# Designing a minibinder against a Streblomastix methyltransferase

How does a small helical protein grip a surface where nonpolar side chains lie among charged ones? Burying carbon is favorable, but stripping water from a charge is costly unless a partner replaces it. That is the problem at this site on methylated-DNA--protein-cysteine methyltransferase from Streblomastix strix. Nothing here was assayed: all structures and effects on binding are model predictions.

Target sequence: MKKYAVFDTPIGKLTAEEDNGSITKLRCVDNSGIIESNTQLFDRLRVWLADYFAGKKSTDNIPVKPSGTEFQLEVWDQLQQIKYGETKTYGEIAKNIAKKRGIDKMSAQAVGQASNRNPIALLIPCHRMVGADGIGGYGHGNSGIESKRTLLKLEGHSNL

Starting binder, 70 residues: QLEKLKEEYAKELRELLEKGPTEEEVRAIYEKYKKKGVLGEMDWEIFLIAVKMMALAIKIEKERAKKASQ

The two are predicted to dock like this:
């Protein structure tokens, strides 16, 4: 059975979805009518979020299990490799996927579109993927470019 | 060194929040560690929301410990 919790954060209210002991969604959506549950996983997520926004390093590995196409899952896996305080470009991620698949080229636009469908904000750090000459888009369903700028600034990138 | 300062920050902030601090006391930690480079370009408003999240987490932790001891 899926369970829900709402977290008040500096980038807005985030609604978390848990299924079978993993976070499956974390995003800014309409949360009216949600019946919240108190779970040990949500307690861990609460600490993780609080640490993140307070600039503290969290060592907890919050389990995530996003649903998507094979290509989306591959993009989201690449995003998870981007460490706190680092960024990669859309082109760099596309190049990594092309190399891993043994093909010459992968569309940076397709990578961006898959990233925009990321269901689990922060834990899958799509905000760390940027354009070659700027912040790029943030088509995540729960926040816009202002949230991406806030997250990058928090991570040490004040001029993006 | 920055890693040691981050450890001091985490400890000092947790200890302060356990006492139920005033906003002035929270502001003092923010200013102290922002000046030391621990908080980077973090805005006060973001920090305050994060602190409220941490205070809630501590409250929940205490409530669960209380129930476990009953």
């Amino acid at each position: 059975m899926k369970k829900y919790a709402v977290f008040d954060t500096p980038i807005g209210k985030l609604t978390a979805e848990e299924d079978n002991g993993s976070i499956t969604k974390l995003r800014c959506v309409d949360n009216s009518g949600i019946i919240e549950s108190n779970t040990q996983l949500f307690d861990r997520l609460r600490v993780w979020l609080a640490d993140y926004f307070a600039g503290k390093k969290s060592t907890d590995n919050i389990p995530v299990k996003p649903s998507g196409t094979e290509f989306q899952l591959e993009v989201w896996d690449q995003l998870q490799q981007i460490k706190y305080g680092e960024t990669k470009t859309y082109g760099e991620i596309a190049k990594n996927i092309a190399k891993k698949r043994g093909i010459d080229k992968m569309s940076a636009q397709a990578v961006g579109q898959a990233s925009n469908r990321n269901p689990i904000a922060l834990l899958i750090p799509c905000h760390r993927m940027v354009g070659a000459d700027g912040i790029g888009g943030y088509g995540h369903g729960n926040s816009g470019i202002e949230s991406k700028r806030t997250l990058l600034k928090l991570e040490g990138h004040s001029n993006l | 060194q920055l890693e040691k300062l981050k450890e001091e920050y985490a400890k000092e902030l947790r200890e302060l929040l356990e006492k139920g601090p005033t906003e002035e006391e929270v502001r003092a930690i923010y200013e102290k560690y922002k000046k030391k480079g621990v908080l980077g370009e973090m805005d006060w408003e973001i920090f305050l929301i994060a602190v409220k999240m941490m205070a809630l987490a501590i409250k929940i932790e205490k409530e669960r410990a209380k129930k476990a001891s009953q």

The binder's third helix lies against the target, helped by its first helix and a loop. Every edit is to the binder, and each variant is compared with the reference, the best design so far.

1. M42->W/M54->K changes a loop methionine touching target A54 and a third-helix methionine touching target A50 and K56. Predicted binding is greatly diminished. No reliable pose emerges; tryptophan's bulk or a lysine beside the target's own lysine could be responsible.

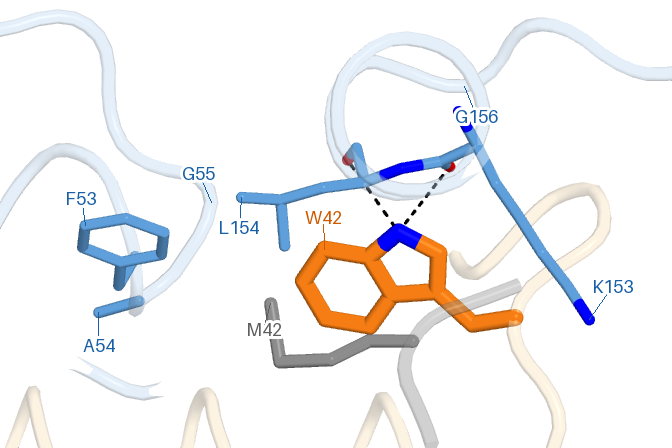
M42->W near target F53, A54 and L154, with the old side chain gray, the new one orange and target residues blue. Only one of the repeated predictions is pictured each time, with dashes for its possible hydrogen bonds; the text counts only contacts that most of the models share.

2. M42->Q/M53->H replaces the same loop residue and the third-helix methionine nestled among target T9, L49, A50 and F53. This binder is predicted to fall far short of the reference. The model cannot place it confidently, perhaps because both contacts become more polar.

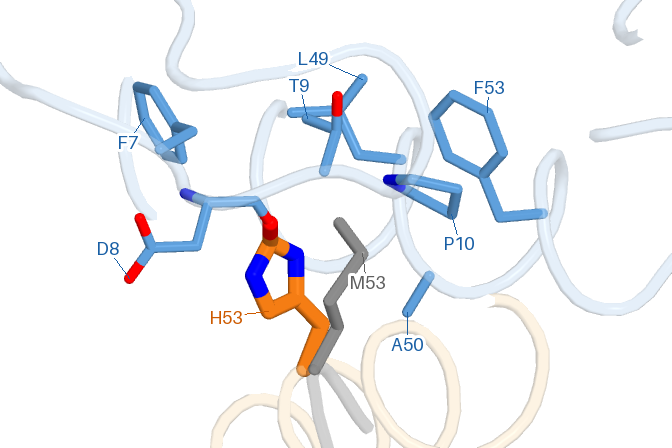
M53->H near target T9, L49, A50 and F53.

3. E41->N/M53->Y alters a loop glutamate resting on target K153, along with that nestled methionine. The model expects binding to fall sharply. Again the pose is uncertain. Tyrosine may fit poorly, though removing an acid beside a lysine could also hurt.

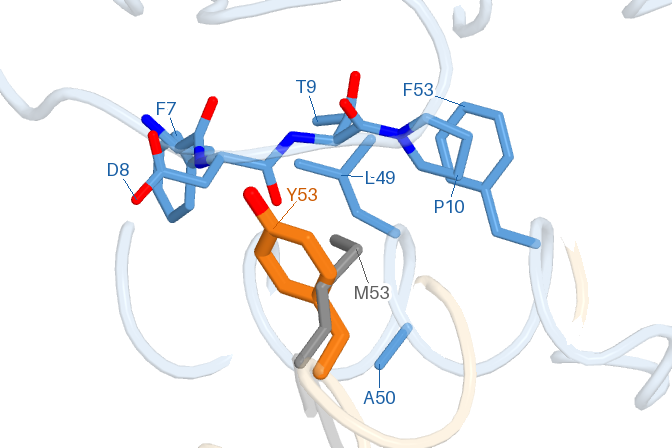
M53->Y near target T9, L49 and F53, with the variant laid onto the earlier design's pose.

4. A50->L/R64->Y changes two third-helix residues: an alanine against target F53 and A54, and an arginine salt-bridged to target D43. Predicted binding is enhanced, and this becomes the reference. L50 keeps the same neighbors, probably filling the space better, while Y64 hydrogen-bonds to target D43 and also contacts Q40. The pose shifts, so binder K6 gains a hydrogen bond to the target L154 backbone and binder Y9 loses one to the target A54 backbone. Neither edit can take sole credit.

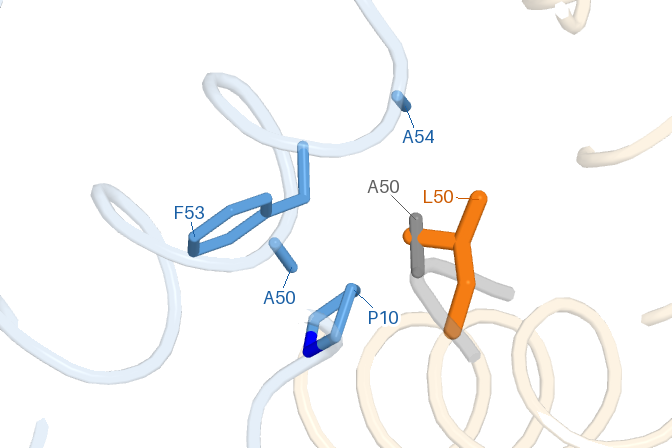
A50->L near target P10, F53 and A54.

5. Y9->W/I49->K replaces a first-helix tyrosine grazing target A54 and a third-helix isoleucine against target D8 and T9. The variant matches the reference in predicted binding and is set aside. W9 settles on target A54 and K49 forms a salt bridge with target D8, but lost packing by binder M53 and M54 may cancel these gains.

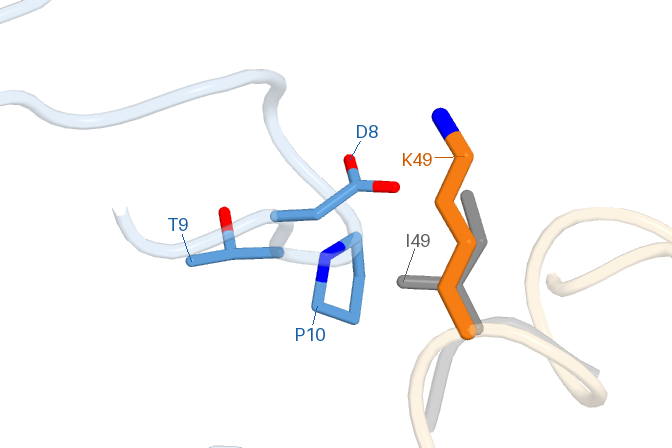
I49->K near target D8, T9 and P10.

6. K6->R/L50->I edits the first-helix lysine bonded to the target L154 backbone and the leucine on target F53 and A54. The model expects binding to hold, so the reference stays. R6 additionally bonds to the target K153 backbone and I50 also reaches target P10. Both swaps conserve the chemistry, which may explain why little changes.

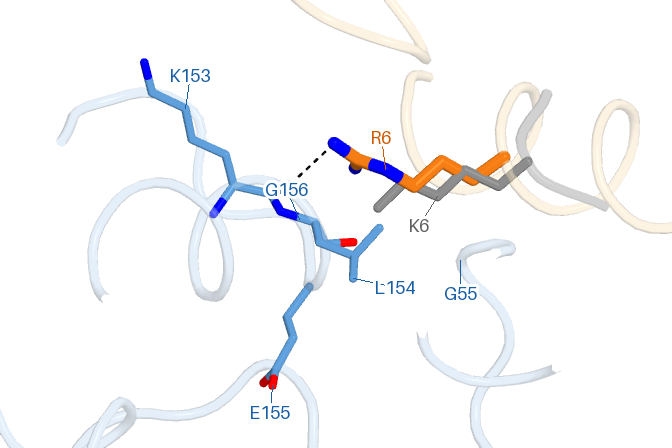
K6->R near target K153, L154 and E155.

7. I46->A/L56->E changes third-helix residues lying against target P10 and R46, respectively. Predicted binding improves, and both edits are carried forward. Each keeps its neighbor, and binder E41 now packs against target K153. Alanine may ease crowding, and glutamate may suit the nearby arginine's charge, although no salt bridge appears there.

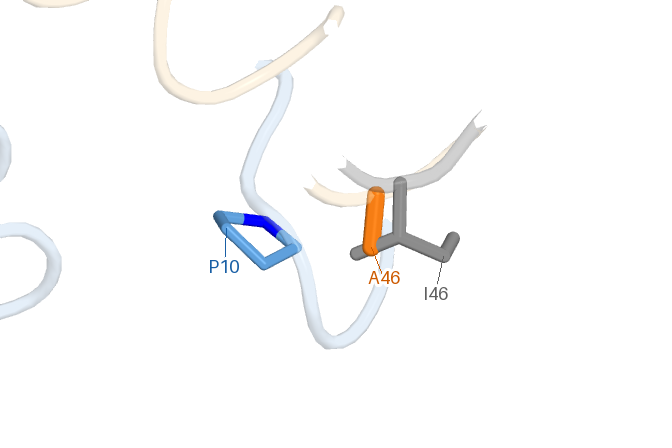
I46->A beside target P10.

8. A10->W/M53->F replaces a first-helix alanine touching target K56 and the methionine among target T9, L49, A50 and F53. This binder is predicted to underperform the reference badly. W10 still touches target K56, but the ring at 53 now meets target F7, D8 and R46 while leaving T9 and F53. Binder M42, I49 and E56 each lose a contact, suggesting that the added bulk disturbs the fit.

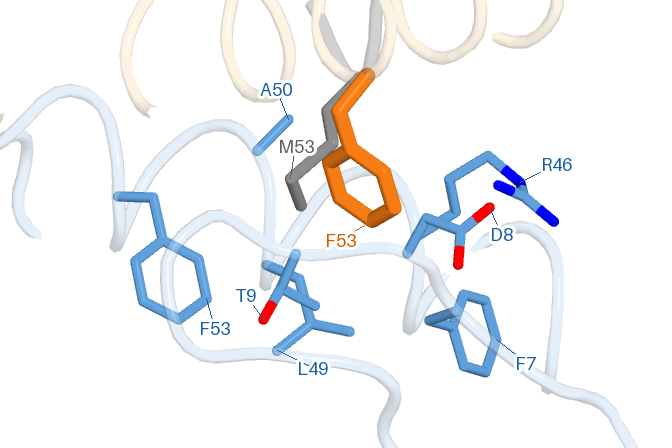
M53->F near target F7, D8, R46, L49 and A50.

9. L50->M/A57->L alters the leucine on target F53 and A54 and a third-helix alanine against target V47. The model expects a steep fall in binding. It finds no dependable pose. Leucine may be too large where the helices meet, though the methionine could share the blame.

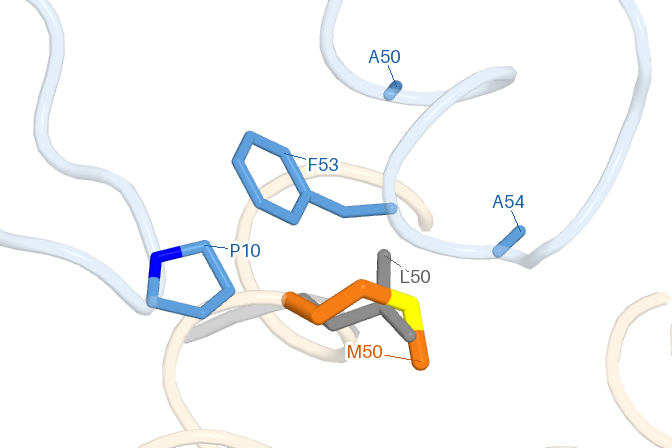
L50->M near target P10, F53 and A54.

10. A46->I/L50->Q restores isoleucine beside target P10 and replaces the leucine on target F53 and A54. Predicted binding drops far below the reference. The pose shifts: I46 moves to target K153 and L154, Q50 hydrogen-bonds to the target L154 backbone, and binder E41 loses its salt bridge with target K153. Earlier references accommodated I46, so the likelier culprit is a polar amide on a nonpolar patch.

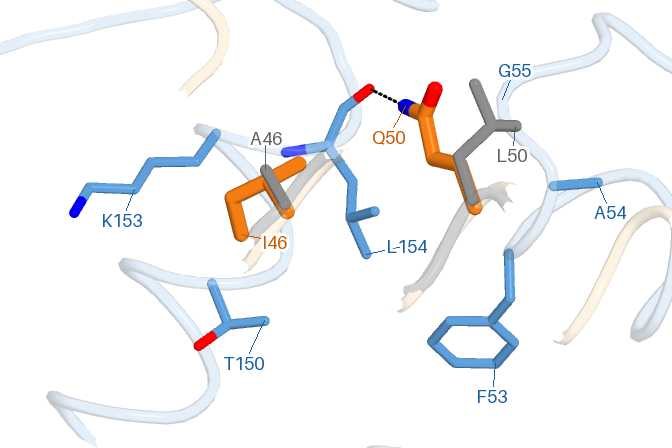
L50->Q/A46->I near target F53, A54, K153 and L154, with the old binder laid onto the new pose.

11. M53->I/Y64->F changes the nestled methionine and the tyrosine that touches target Q40 and hydrogen-bonds to D43. The variant equals the reference in predicted binding and is not kept. I53 touches only target A50, while F64 lies against target D43 and R44 without a hydrogen bond. The contacts do not explain why these losses cost so little.

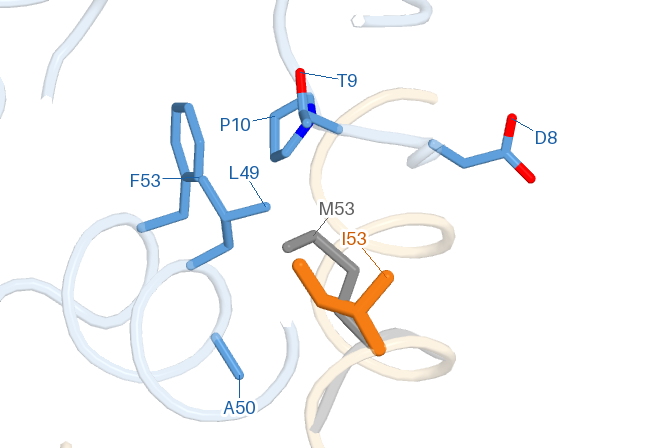
M53->I near target T9, L49, A50 and F53.

12. A10->Y/E41->D edits the alanine by target K56 and the glutamate salt-bridged to target K153. The model expects binding to rise, making this the new reference. Y10 lies against target A54 and K56 and hydrogen-bonds to D51, D41 keeps the salt bridge, and binder E3 gains one with target K57. Tyrosine's pairing of a flat ring and a hydroxyl plausibly suits this mixed surface, but its contribution is not isolated.

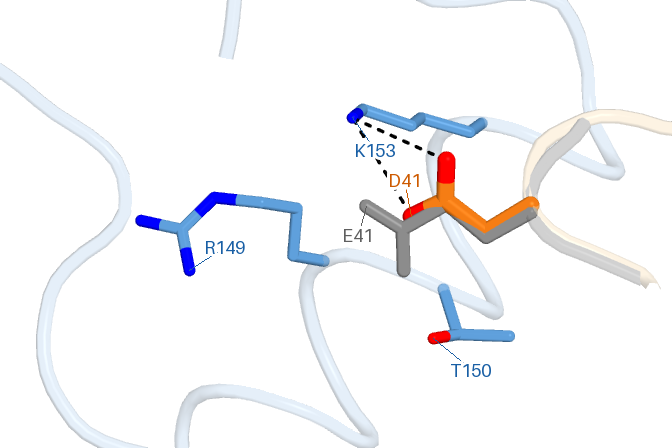
E41->D near target R149, T150 and K153.

13. M53->Y/E56->P replaces the nestled methionine and the glutamate against target R46. Predicted binding is much weaker. No convincing pose forms. Proline tends to break helices, and a ring at 53 has accompanied large losses before, so either could be the cause.

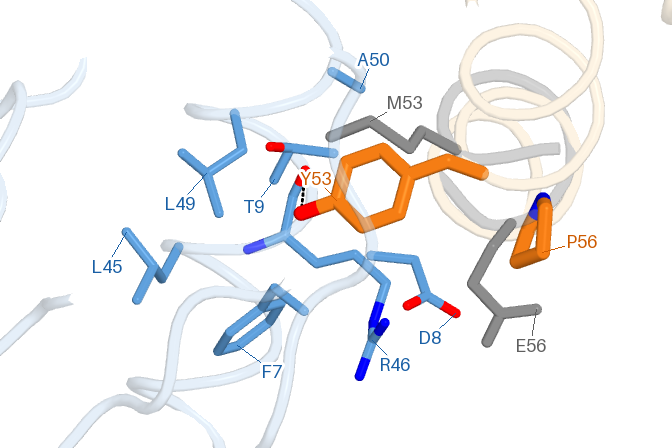
M53->Y/E56->P near target T9, R46, L49 and A50.

14. L48->Q/A68->E changes two third-helix residues with no lasting target contact. This binder is predicted to perform like the reference, which stays. Neither new side chain engages the target, probably explaining the tie, although binder Y9 slips off target A54.

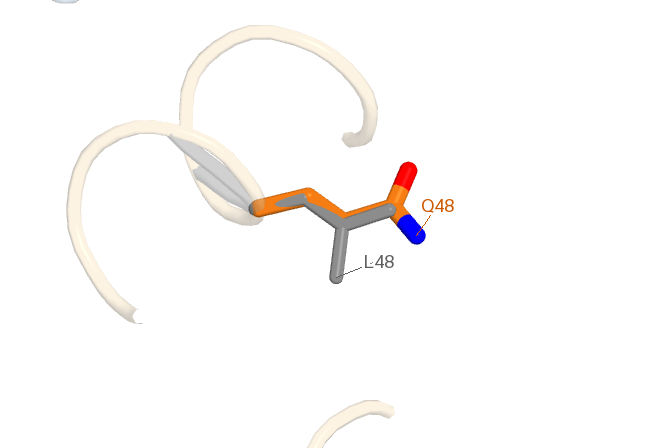
L48->Q, with no target residue close enough to draw.

15. L2->M/K62->R alters a first-helix leucine touching target G156 and a third-helix lysine without a steady partner. The model expects binding to hold, and the reference stands. Neither replacement makes a lasting contact, and the salt bridge from binder E3 to target K57 disappears, suggesting that this edge contributes little.

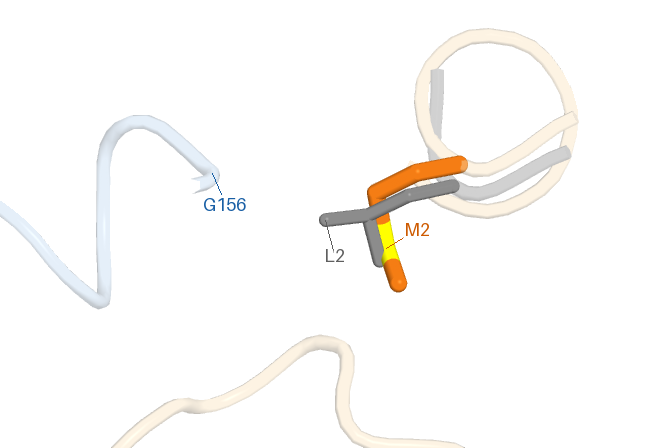
L2->M near target G156.

16. Y10->K/I49->T replaces the tyrosine on target D51, A54 and K56 and the isoleucine along target D8, T9 and P10. Predicted binding is diminished. T49 keeps its neighbors, but K10 contacts only target G55, hydrogen-bonding to its backbone, and binder L2, E3 and K6 each lose a contact. Losing the ring may loosen the first helix, though threonine also offers less nonpolar surface.

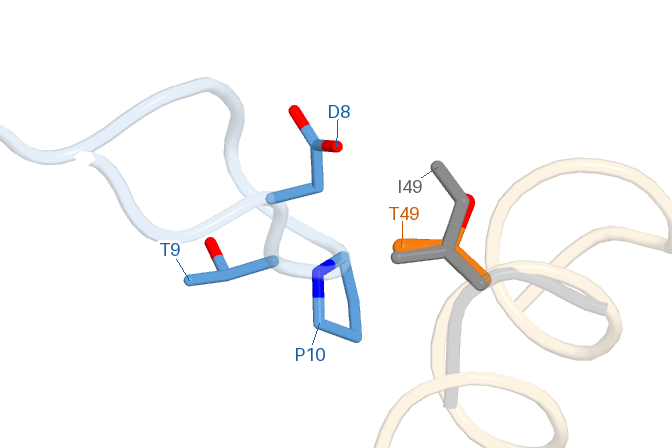
I49->T near target D8, T9 and P10.

17. L48->Q/K67->R again edits third-helix positions lacking steady target contacts. The variant is level with the reference in predicted binding and is not adopted. Both replacements stay clear of the target, which likely accounts for the result.

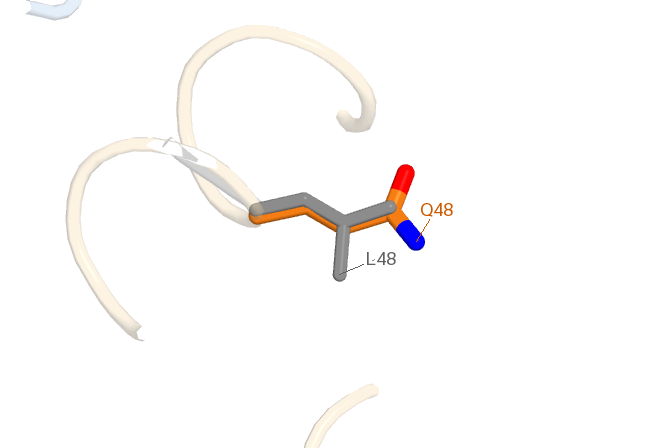
L48->Q, with no target residue within drawing range.

The best design is variant 12, carrying A10->Y/E41->D/I46->A/A50->L/L56->E/R64->Y. It has a confidently modelled interface and is predicted to bind far better than the start.

Final binder: QLEKLKEEYYKELRELLEKGPTEEEVRAIYEKYKKKGVLGDMDWEAFLILVKMMAEAIKIEKEYAKKASQ

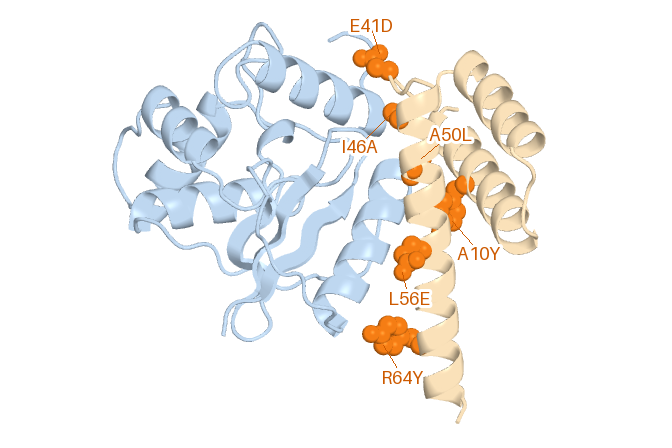
The final complex, with the target pale blue, the binder pale orange and side chains that differ from the start as orange spheres.

Because edits came in pairs, preferences at single positions remain inferences. The predictions favor an aliphatic center: leucine or isoleucine at binder position 50, against target F53 and A54, and methionine or isoleucine at 53, against target A50. Small residues flank it, with binder A46 at target P10 and binder A57 at target V47.

Around that center, they favor tyrosine at binder position 10 for target D51, A54 and K56, and an aromatic ring at 64 beside target D43, with its hydroxyl apparently optional. Acids at binder positions 41 and 56 sit beside target K153 and R46. Binder positions 48, 62, 67 and 68 appear to matter little.

The changes to avoid are those that accompanied large predicted losses, chiefly rings at binder position 53, glutamine at 50, proline at 56 and added bulk at 57. The same caution applies to replacing the binder's M42 or putting lysine at its position 54.